# Substitutions in an antibody against a DjlA N-terminal domain-containing protein

Our target was a bacterial co-chaperone DjlA N-terminal domain-containing protein.

Target sequence: MAFKLTLEEALKEALQDDHKVSKYEAKVIRELIMADGKVSEQEKAFLEKALHSNHFDDEAFELLSGVLLRSHLKD

Starting antibody Fv, numbered sequentially along each chain: VH: EVQLVQSGAEVKKPGASVKVSCKASGYNITYSILYWVRQAPGQGLEWIGEILTVLSKTNFNEKFKSRATLTVDTSTSTAYLELSSLRSEDTAVYYCARIHGLSYWGQGTLVTVSS VL: DIQMTQSPSSLSASVGDRVTITCKASQNIDNYLAWFQQKPGKAPKGLIYSASNLESGVPSRFSGSGSGTDFTLTISSLQPEDFATYYCQQSGSLSWTFGQGTKVEIK

Predicted complex (target, then binder):
Amino acid sequence: MAFKLTLEEALKEALQDDHKVSKYEAKVIRELIMADGKVSEQEKAFLEKALHSNHFDDEAFELLSGVLLRSHLKD
Amino acid sequence: EVQLVQSGAEVKKPGASVKVSCKASGYNITYSILYWVRQAPGQGLEWIGEILTVLSKTNFNEKFKSRATLTVDTSTSTAYLELSSLRSEDTAVYYCARIHGLSYWGQGTLVTVSS
Amino acid sequence: DIQMTQSPSSLSASVGDRVTITCKASQNIDNYLAWFQQKPGKAPKGLIYSASNLESGVPSRFSGSGSGTDFTLTISSLQPEDFATYYCQQSGSLSWTFGQGTKVEIK
């Protein structure tokens, strides 16, 4: 049986060691959000809060903010 | 190698506006939250507001909400703070900053408002 | 808004002393607390993020602790270059607030 993570659990796991999201962990979070090819309003709000409140490697920040950019451009 | 370089000092009269620039290099400015903070002479740090560049979404300290405008021009990699209806108490050093990993601060821009 | 109160507002210490600065939030901010150092005429410099994590390049004599509402910055062995004003800053809300600052003077 495959283990599934919620977005909040995935973020919490990414922050466990040094309270900073790595590029690898950002890829996991992106895959969870993009699973059905869409970004919901709840997922956009989650990302905005996460980007505002947490620390990221530069590549991680670019990766996740890029999800918002692509979603915004499609809207 | 990330750098934030701000425009030079300004002297303004009460009632005027000022526009402070903050040019980013060493990364793509599209992927940032840029913060604006000021410091009056002999005083502490005061948050003005922020802009999430990818959405052009702003949040402001309520004190500045009616007078401040934050924008980013991604083609020139430059963020702007515009503050209108200036008063003498707006005399301060104005900083831009990017804080989502290592923190990077601009060098500051002194704005002096005098009659 | 979340109020941040620092103590003391100033202190004098000798090179080699252990220095402790406290910061108290008016409501729970979990670990969303940063510490900044500012020298006269210079921009602030980040020291600590998420209450206890050193920014890269910050000397190991600096440490942070606390969560919730009570936070501490410690300098284990004060050096001459540590003369500065220190600010805590909360990011637990969309509205940043800073403590009023603590000026550290070297005897």
């Amino acid at each position: 049986m495959a283990f599934k993570l919620t977005l909040e659990e995935a973020l919490k796991e990414a922050l466990q060691d040094d309270h900073k999201v790595s590029k690898y962990e950002a890829k996991v979070i992106r895959e969870l959000i993009m699973a059905d090819g869409k970004v919901s309003e709840q997922e956009k709000a989650f990302l905005e809060k996460a980007l505002h409140s947490n620390h990221f490697d530069d590549e991680a920040f670019e990766l996740l903010s890029g999800v918002l950019l692509r979603s915004h451009l499609k809207d | 190698e990330v750098q934030l370089v701000q425009s030079g000092a300004e002297v303004k009269k009460p009632g005027a506006s000022v526009k402070v620039s903050c040019k980013a290099s060493g990364y793509n400015i599209t992927y940032s939250i840029l913060y604006w903070v000021r410091q009056a002479p002999g005083q502490g740090l005061e948050w003005i507001g922020e802009i999430l560049t990818v959405l052009s979404k702003t949040n402001f300290n309520e004190k500045f909400k009616s007078r401040a405008t934050l924008t980013v021009d991604t083609s020139t990699s430059t963020a702007y703070l515009e503050l209108s209806s200036l008063r003498s108490e707006d005399t301060a050093v104005y900083y831009c900053a990017r804080i989502h990993g290592l923190s990077y601060w601009g060098q500051g821009t002194l704005v002096t408002v005098s009659s | 808004d979340i109020q941040m109160t620092q103590s003391p507002s100033s202190l004098s210490a000798s090179v080699g002393d252990r220095v402790t600065i406290t910061c108290k939030a008016s409501q729970n901010i979990d670990n969303y607390l940063a510490w900044f150092q500012q020298k006269p005429g210079k921009a602030p410099k980040g020291l600590i993020y998420s209450a206890s994590n050193l920014e890269s390049g910050v000397p190991s004599r600096f440490s942070g602790s606390g969560s919730g509402t009570d936070f501490t910055l410690t300098i284990s062995s004060l050096q001459p270059e540590d003369f500065a004003t220190y600010y805590c800053q909360q990011s637990g809300s969309l509205s940043w607030t800073f403590g009023q600052g603590t000026k550290v003077e070297i005897k």

Every structure and binding effect here was computed, and none was measured.

## Round 1

We began with heavy-chain Tyr31His and Leu55Phe, and the pair was predicted to bind far worse. Tyr31, in CDR-H1, had rested against the target's Glu62, while Leu55, in CDR-H2, had nestled among its Glu48, Leu68 and His72. The variant had no reliable pose, so we could not tell which contact gave way.

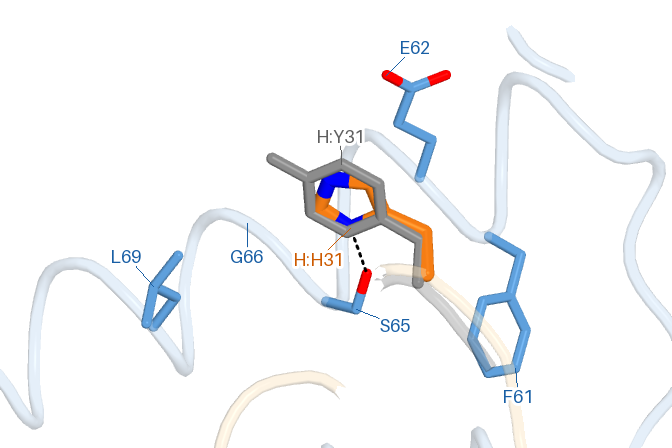
Heavy-chain Tyr31His near the target's Glu62, Ser65 and Leu69, with the old side chain gray, the new one orange and target residues blue. Each close-up shows one of several predicted models, with close polar atoms joined by dashes; the text counts only contacts that most of the models share.

## Round 2

Light-chain Tyr49Gly and Leu94Gly together were predicted to be neutral. Framework Tyr49 had hydrogen-bonded to the backbone of the target's Asp18 and lain against its His19 and His55, and Leu94, in CDR-L3, had covered its His52. The glycines gave all that up, but new hydrogen bonds may have compensated: light-chain Ser50 reached the target's His55, and heavy-chain Gly101 replaced His100 as backbone partner of the target's Phe56. The template stayed unchanged.

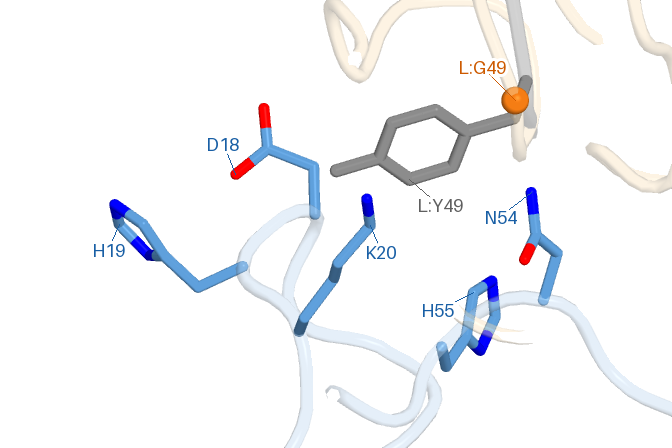
Light-chain Tyr49Gly beside the target's Asp18, His19 and His55.

## Round 3

With heavy-chain Tyr31Phe and light-chain Leu94Thr, the modelled interaction was about as strong as before, and neither was adopted. Phenylalanine kept the contact with the target's Glu62 and added its Leu69, while threonine let go of its His52. Apparently this template could spare both the tyrosine hydroxyl and the leucine.

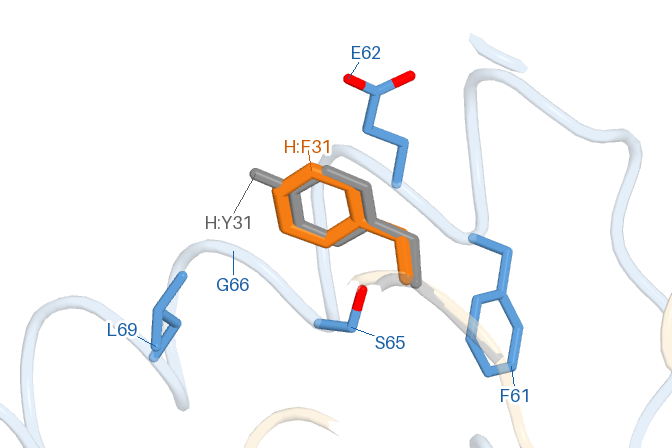
Heavy-chain Tyr31Phe with the target's Phe61, Glu62 and Leu69.

## Round 4

Heavy-chain Asn28Ser and Tyr31Lys were computed to be unfavorable. Position 28 made no lasting contact either way. Lysine formed a salt bridge with the target's Glu62, but heavy-chain Val54 lost touch with the target's Ser65. An exposed salt bridge competes with water and may not have repaid the loss of a ring, though Ser28 could also have contributed.

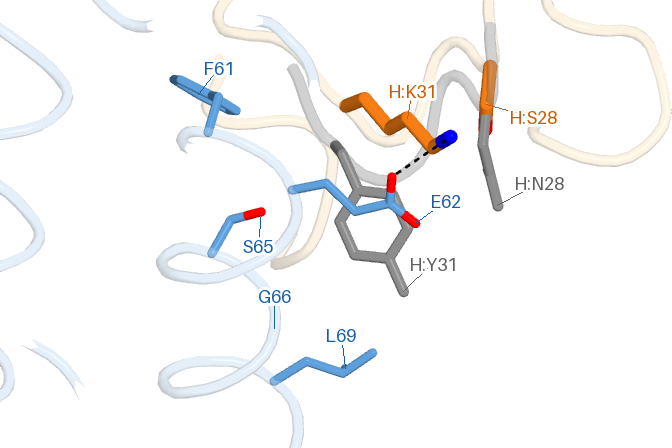
Heavy-chain Tyr31Lys and Asn28Ser, with the target's Glu62 and Ser65.

## Round 5

Next came heavy-chain Arg98Ser with light-chain Tyr32Pro, predicted to weaken binding severely. Arg98, in CDR-H3, had formed a salt bridge with the target's Asp58. Tyr32, in CDR-L1, had leaned on the target's Ser53 and hydrogen-bonded to its Asn54. No dependable pose emerged, and the missing charge, the missing ring or proline's backbone constraint could each have been responsible.

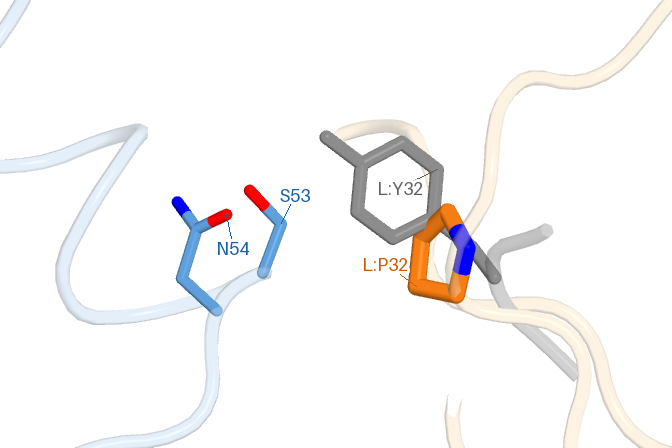
Light-chain Tyr32Pro next to the target's Ser53 and Asn54.

## Round 6

Combining heavy-chain Tyr35Phe and Leu55Phe made the modelled interaction weaker. Position 35 only grazed the target's His52 before and after, although light-chain Trp96 now engaged that histidine. Phe55 kept the target's His72 but lost Glu48 and Leu68, suggesting that a flat ring fitted less well than branched leucine. A pose survived here, so Phe55 alone probably did not explain round 1.

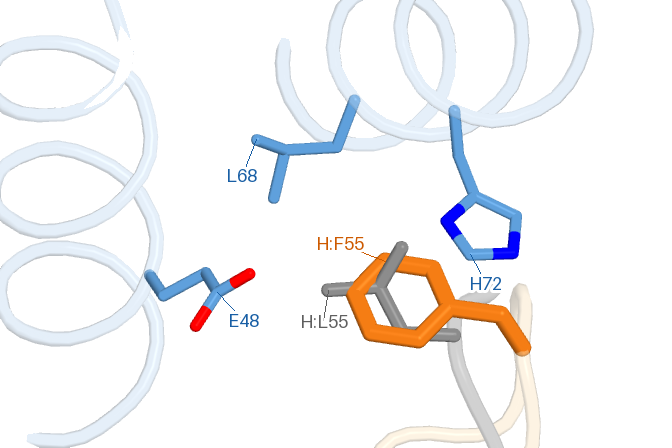
Heavy-chain Leu55Phe among the target's Glu48, Leu68 and His72.

## Round 7

A single substitution, heavy-chain Leu52Gly, was predicted to be strongly deleterious. This CDR-H2 leucine had only brushed the target's Glu48 and Leu68, so direct contacts hardly explained why the pose became uncertain. Perhaps its bulk supported the loop that presented heavy-chain Val54 and Leu55.

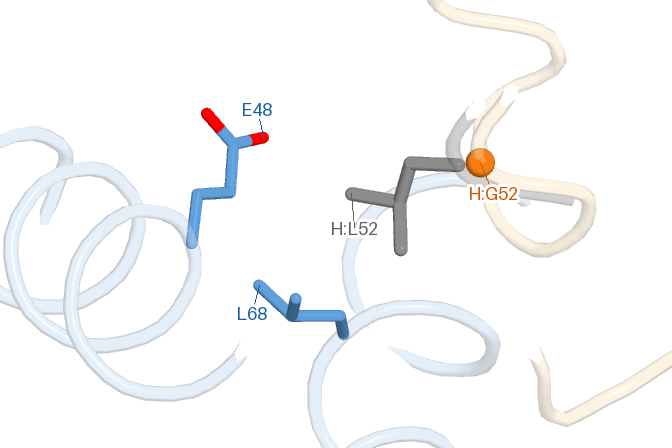
Heavy-chain Leu52Gly near the target's Glu48 and Leu68.

## Round 8

The variant carrying heavy-chain Ile33Asp and His100Tyr was predicted to bind much worse. Ile33, in CDR-H1, had sat against the target's Leu51, His52 and Phe61. His100, in CDR-H3, had also touched Phe61 and made a backbone hydrogen bond with the target's Phe56. No convincing pose remained. Burying a carboxylate on so hydrophobic a patch would be costly, but the larger ring might also have interfered.

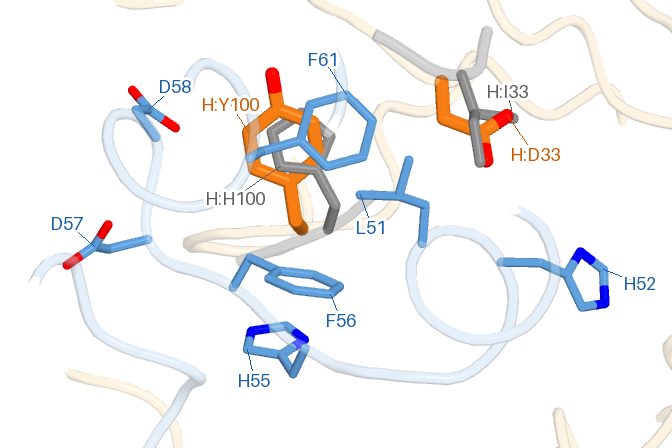
Heavy-chain His100Tyr and Ile33Asp, with the target's Leu51, His52, Phe56 and Phe61.

## Round 9

Heavy-chain Leu52Ser with light-chain Leu94Asp was computed to be highly unfavorable, and could not be placed with confidence. Light-chain position 94 had already tolerated losing its contact with the target's His52, whereas heavy-chain position 52 had not tolerated glycine. That pointed toward the small serine, although the new charge remained a suspect.

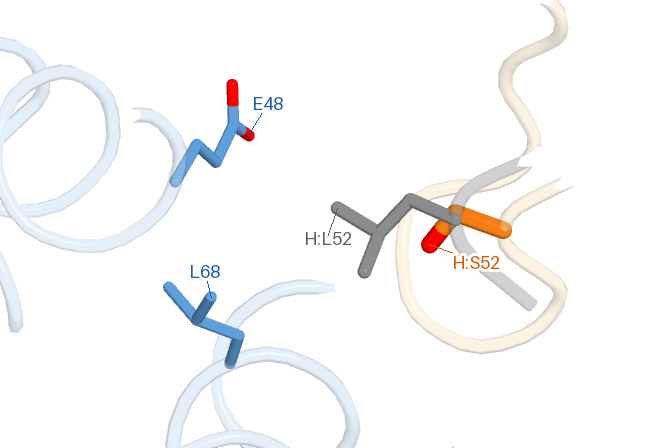
Heavy-chain Leu52Ser alongside the target's Glu48 and Leu68.

## Round 10

For heavy-chain Tyr31Ile and light-chain Tyr49Trp, the modelled interaction got far weaker, leaving no trustworthy pose. Isoleucine removed the ring from the target's Glu62. Tryptophan lacked the hydroxyl that could reach the backbone of the target's Asp18, and may have crowded its His19 and His55. We could not separate these effects.

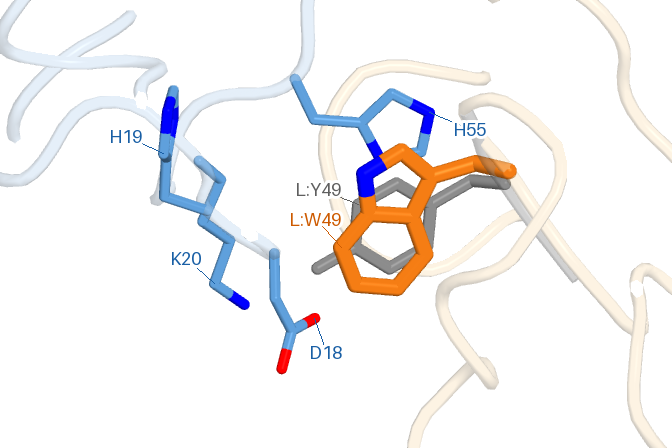
Light-chain Tyr49Trp with the target's Asp18, His19, Lys20 and His55.

## Round 11

Heavy-chain Ile99Leu, in CDR-H3, was predicted to strengthen binding, and it entered the template. Both residues made only glancing contact with the target's His55, so the contacts did not explain the gain. Moving the side-chain branch away from the backbone may have eased the loop between heavy-chain Arg98 and His100.

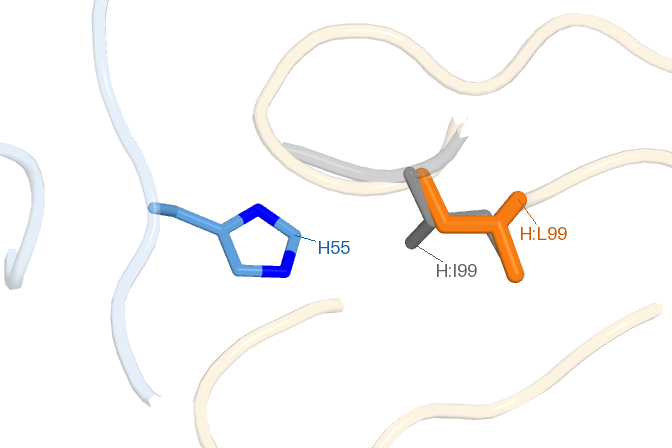
Heavy-chain Ile99Leu beside the target's His55.

## Round 12

On this new template, heavy-chain Ile33Asp and Leu55Ser were predicted to be severely deleterious, with no secure pose. Both put polar groups where hydrophobic ones had met the target, at its Leu51 and Phe61 and at its Leu68, respectively. Asp33 had now accompanied a large predicted loss twice, though never alone.

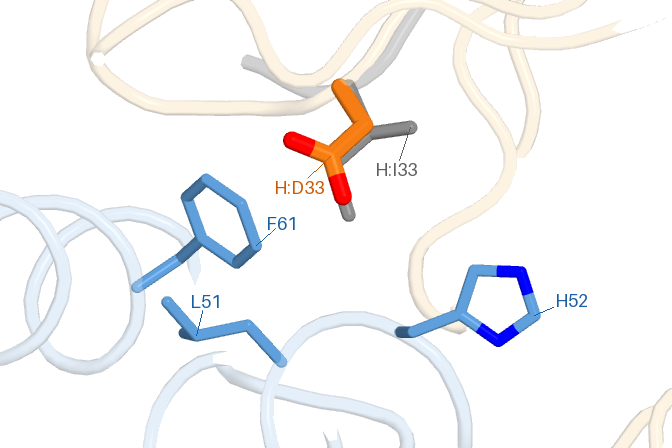
Heavy-chain Ile33Asp, laid onto the earlier design's pose, with the target's Leu51, His52 and Phe61.

## Round 13

Light-chain Ser93Phe, in CDR-L3, left predicted binding essentially unchanged and was not retained. Serine had skimmed the target's His52, and the variant hydrogen-bonded to it through the backbone. Such a bond needs no ring, and the ring itself found no partner.

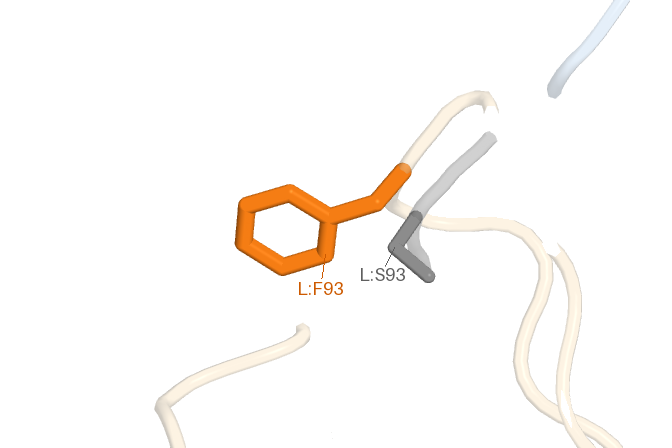
Light-chain Ser93Phe, with no target residue near enough to be drawn.

## Round 14

Together, heavy-chain Asn28Ser and Tyr31Phe were predicted to bind worse. In this template Tyr31 reached both Glu62 and Leu69 of the target, and phenylalanine kept only Glu62. Position 28 again stayed clear of the target. Since Phe31 had been tolerated in round 3, the cost could have come from Ser28 or from the changed template.

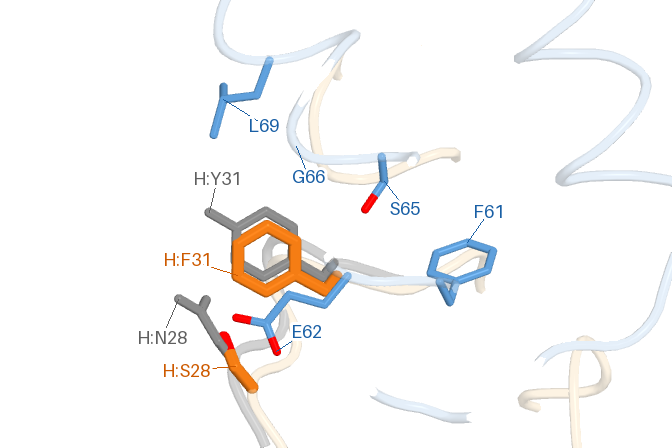
Heavy-chain Tyr31Phe and Asn28Ser, with the target's Glu62 and Leu69.

## Round 15

Heavy-chain Tyr31Leu and Val54Asn were computed to be unfavorable. Leu31 held the target's Glu62 but missed its Leu69. Asn54 still touched that leucine, and traded valine's packing on the target's Ser65 for a hydrogen bond to its backbone. Heavy-chain Leu55 also shifted from the target's Glu48 toward Leu69. Plausibly, the new bond did not make up for poorer nonpolar coverage of this helix.

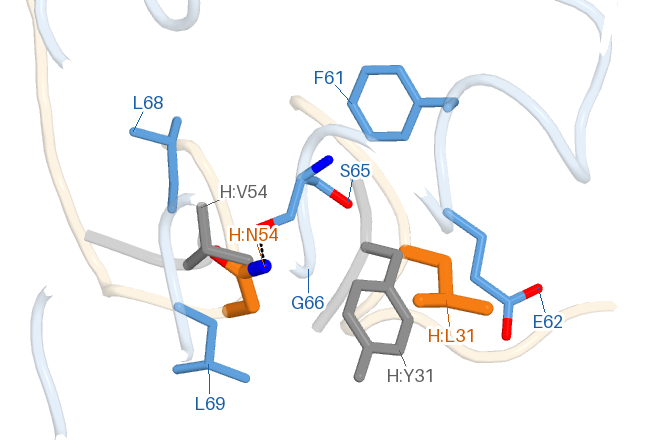
Heavy-chain Val54Asn and Tyr31Leu by the target's Glu62, Ser65 and Leu69.

## Round 16

On its own, heavy-chain Tyr31Asn was predicted to weaken binding. Asparagine stayed against the target's Glu62 and gained a hydrogen bond to its Ser65, but lost its Leu69. With the position isolated, we could infer that a broad aromatic surface was worth more here than a small polar contact.

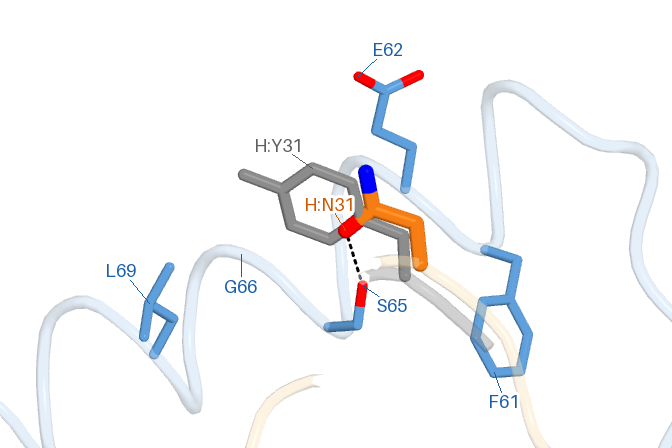
Heavy-chain Tyr31Asn with the target's Glu62, Ser65 and Leu69.

## Round 17

Heavy-chain Ser56Gly, in CDR-H2, was predicted to be neutral, and the template kept its serine. Neither residue had a persistent contact with the target. Elsewhere, light-chain Asn53 lost a hydrogen bond to the target's His19, at no evident cost.

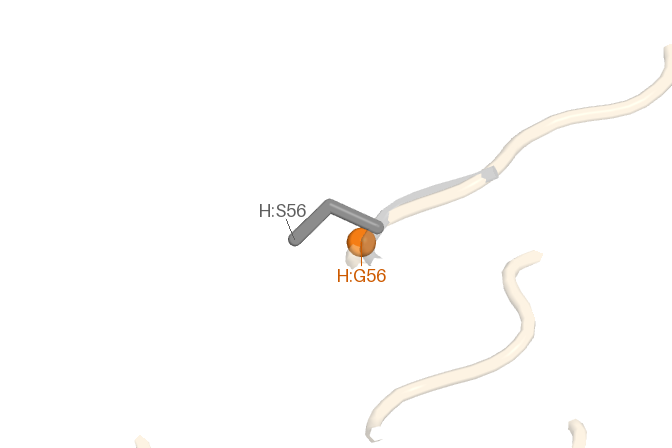
Heavy-chain Ser56Gly, with no target residue within drawing range.

## Round 18

Heavy-chain Tyr35His with light-chain Asn53Ser was predicted to be beneficial, and both joined the template. Position 35 gave up its faint contact with the target's His52. In CDR-L2, serine preserved asparagine's hydrogen bonds to the target's Asp18 backbone and His19, while no longer packing against that histidine. Smaller side chains may have let the surfaces settle, but the contacts offered no clear reason, and neither substitution was tested alone.

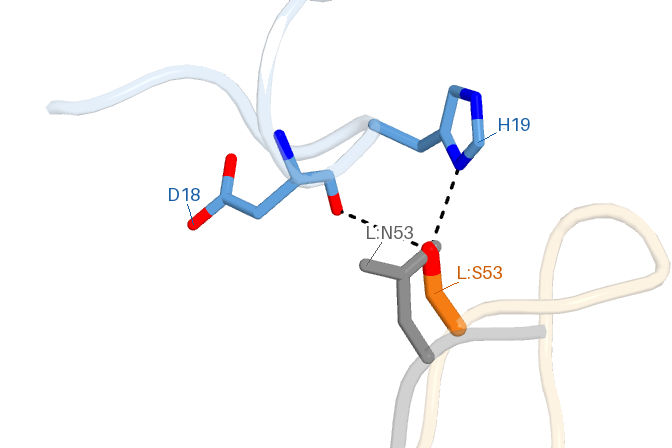
Light-chain Asn53Ser beside the target's Asp18 and His19.

## What the predictions favored

The best design carried heavy-chain Tyr35His and Ile99Leu with light-chain Asn53Ser. It was predicted to bind far better than the starting antibody, with moderate confidence in its interface.

Final sequence: VH: EVQLVQSGAEVKKPGASVKVSCKASGYNITYSILHWVRQAPGQGLEWIGEILTVLSKTNFNEKFKSRATLTVDTSTSTAYLELSSLRSEDTAVYYCARLHGLSYWGQGTLVTVSS VL: DIQMTQSPSSLSASVGDRVTITCKASQNIDNYLAWFQQKPGKAPKGLIYSASSLESGVPSRFSGSGSGTDFTLTISSLQPEDFATYYCQQSGSLSWTFGQGTKVEIK

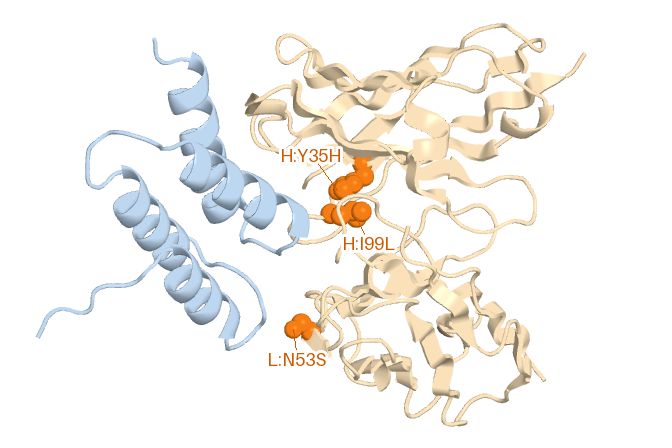
The whole final complex, with the target pale blue, the binder pale orange and side chains that differ from the start as orange spheres.

On the target's helices, the predictions favored hydrophobic coverage from the heavy chain: an aromatic residue, preferably tyrosine, at 31, and aliphatic Ile33, Val54 and Leu55. These covered the target's Leu51, Phe61, Leu68 and Leu69, with heavy-chain Leu52 perhaps supporting its loop.

Polar contacts surrounded this patch, though none of the heavy-chain ones was tested alone. Heavy-chain Lys57 and Arg98 supplied positive charges for the target's Glu48 and Asp58, while heavy-chain Glu50 and light-chain Trp96 hydrogen-bonded to its His52. The backbone of heavy-chain Leu99 and His100 engaged the target's His55 and Phe56, and light-chain Tyr49 and Ser53 met the loop at its Asp18 and His19.

The predictions argued against shrinking heavy-chain Leu52, putting a charge at heavy-chain 33, or trading nonpolar packing for an extra hydrogen bond or salt bridge. They favored keeping the main contacts and making conservative changes nearby, with leucine at heavy-chain 99 as the clearest example.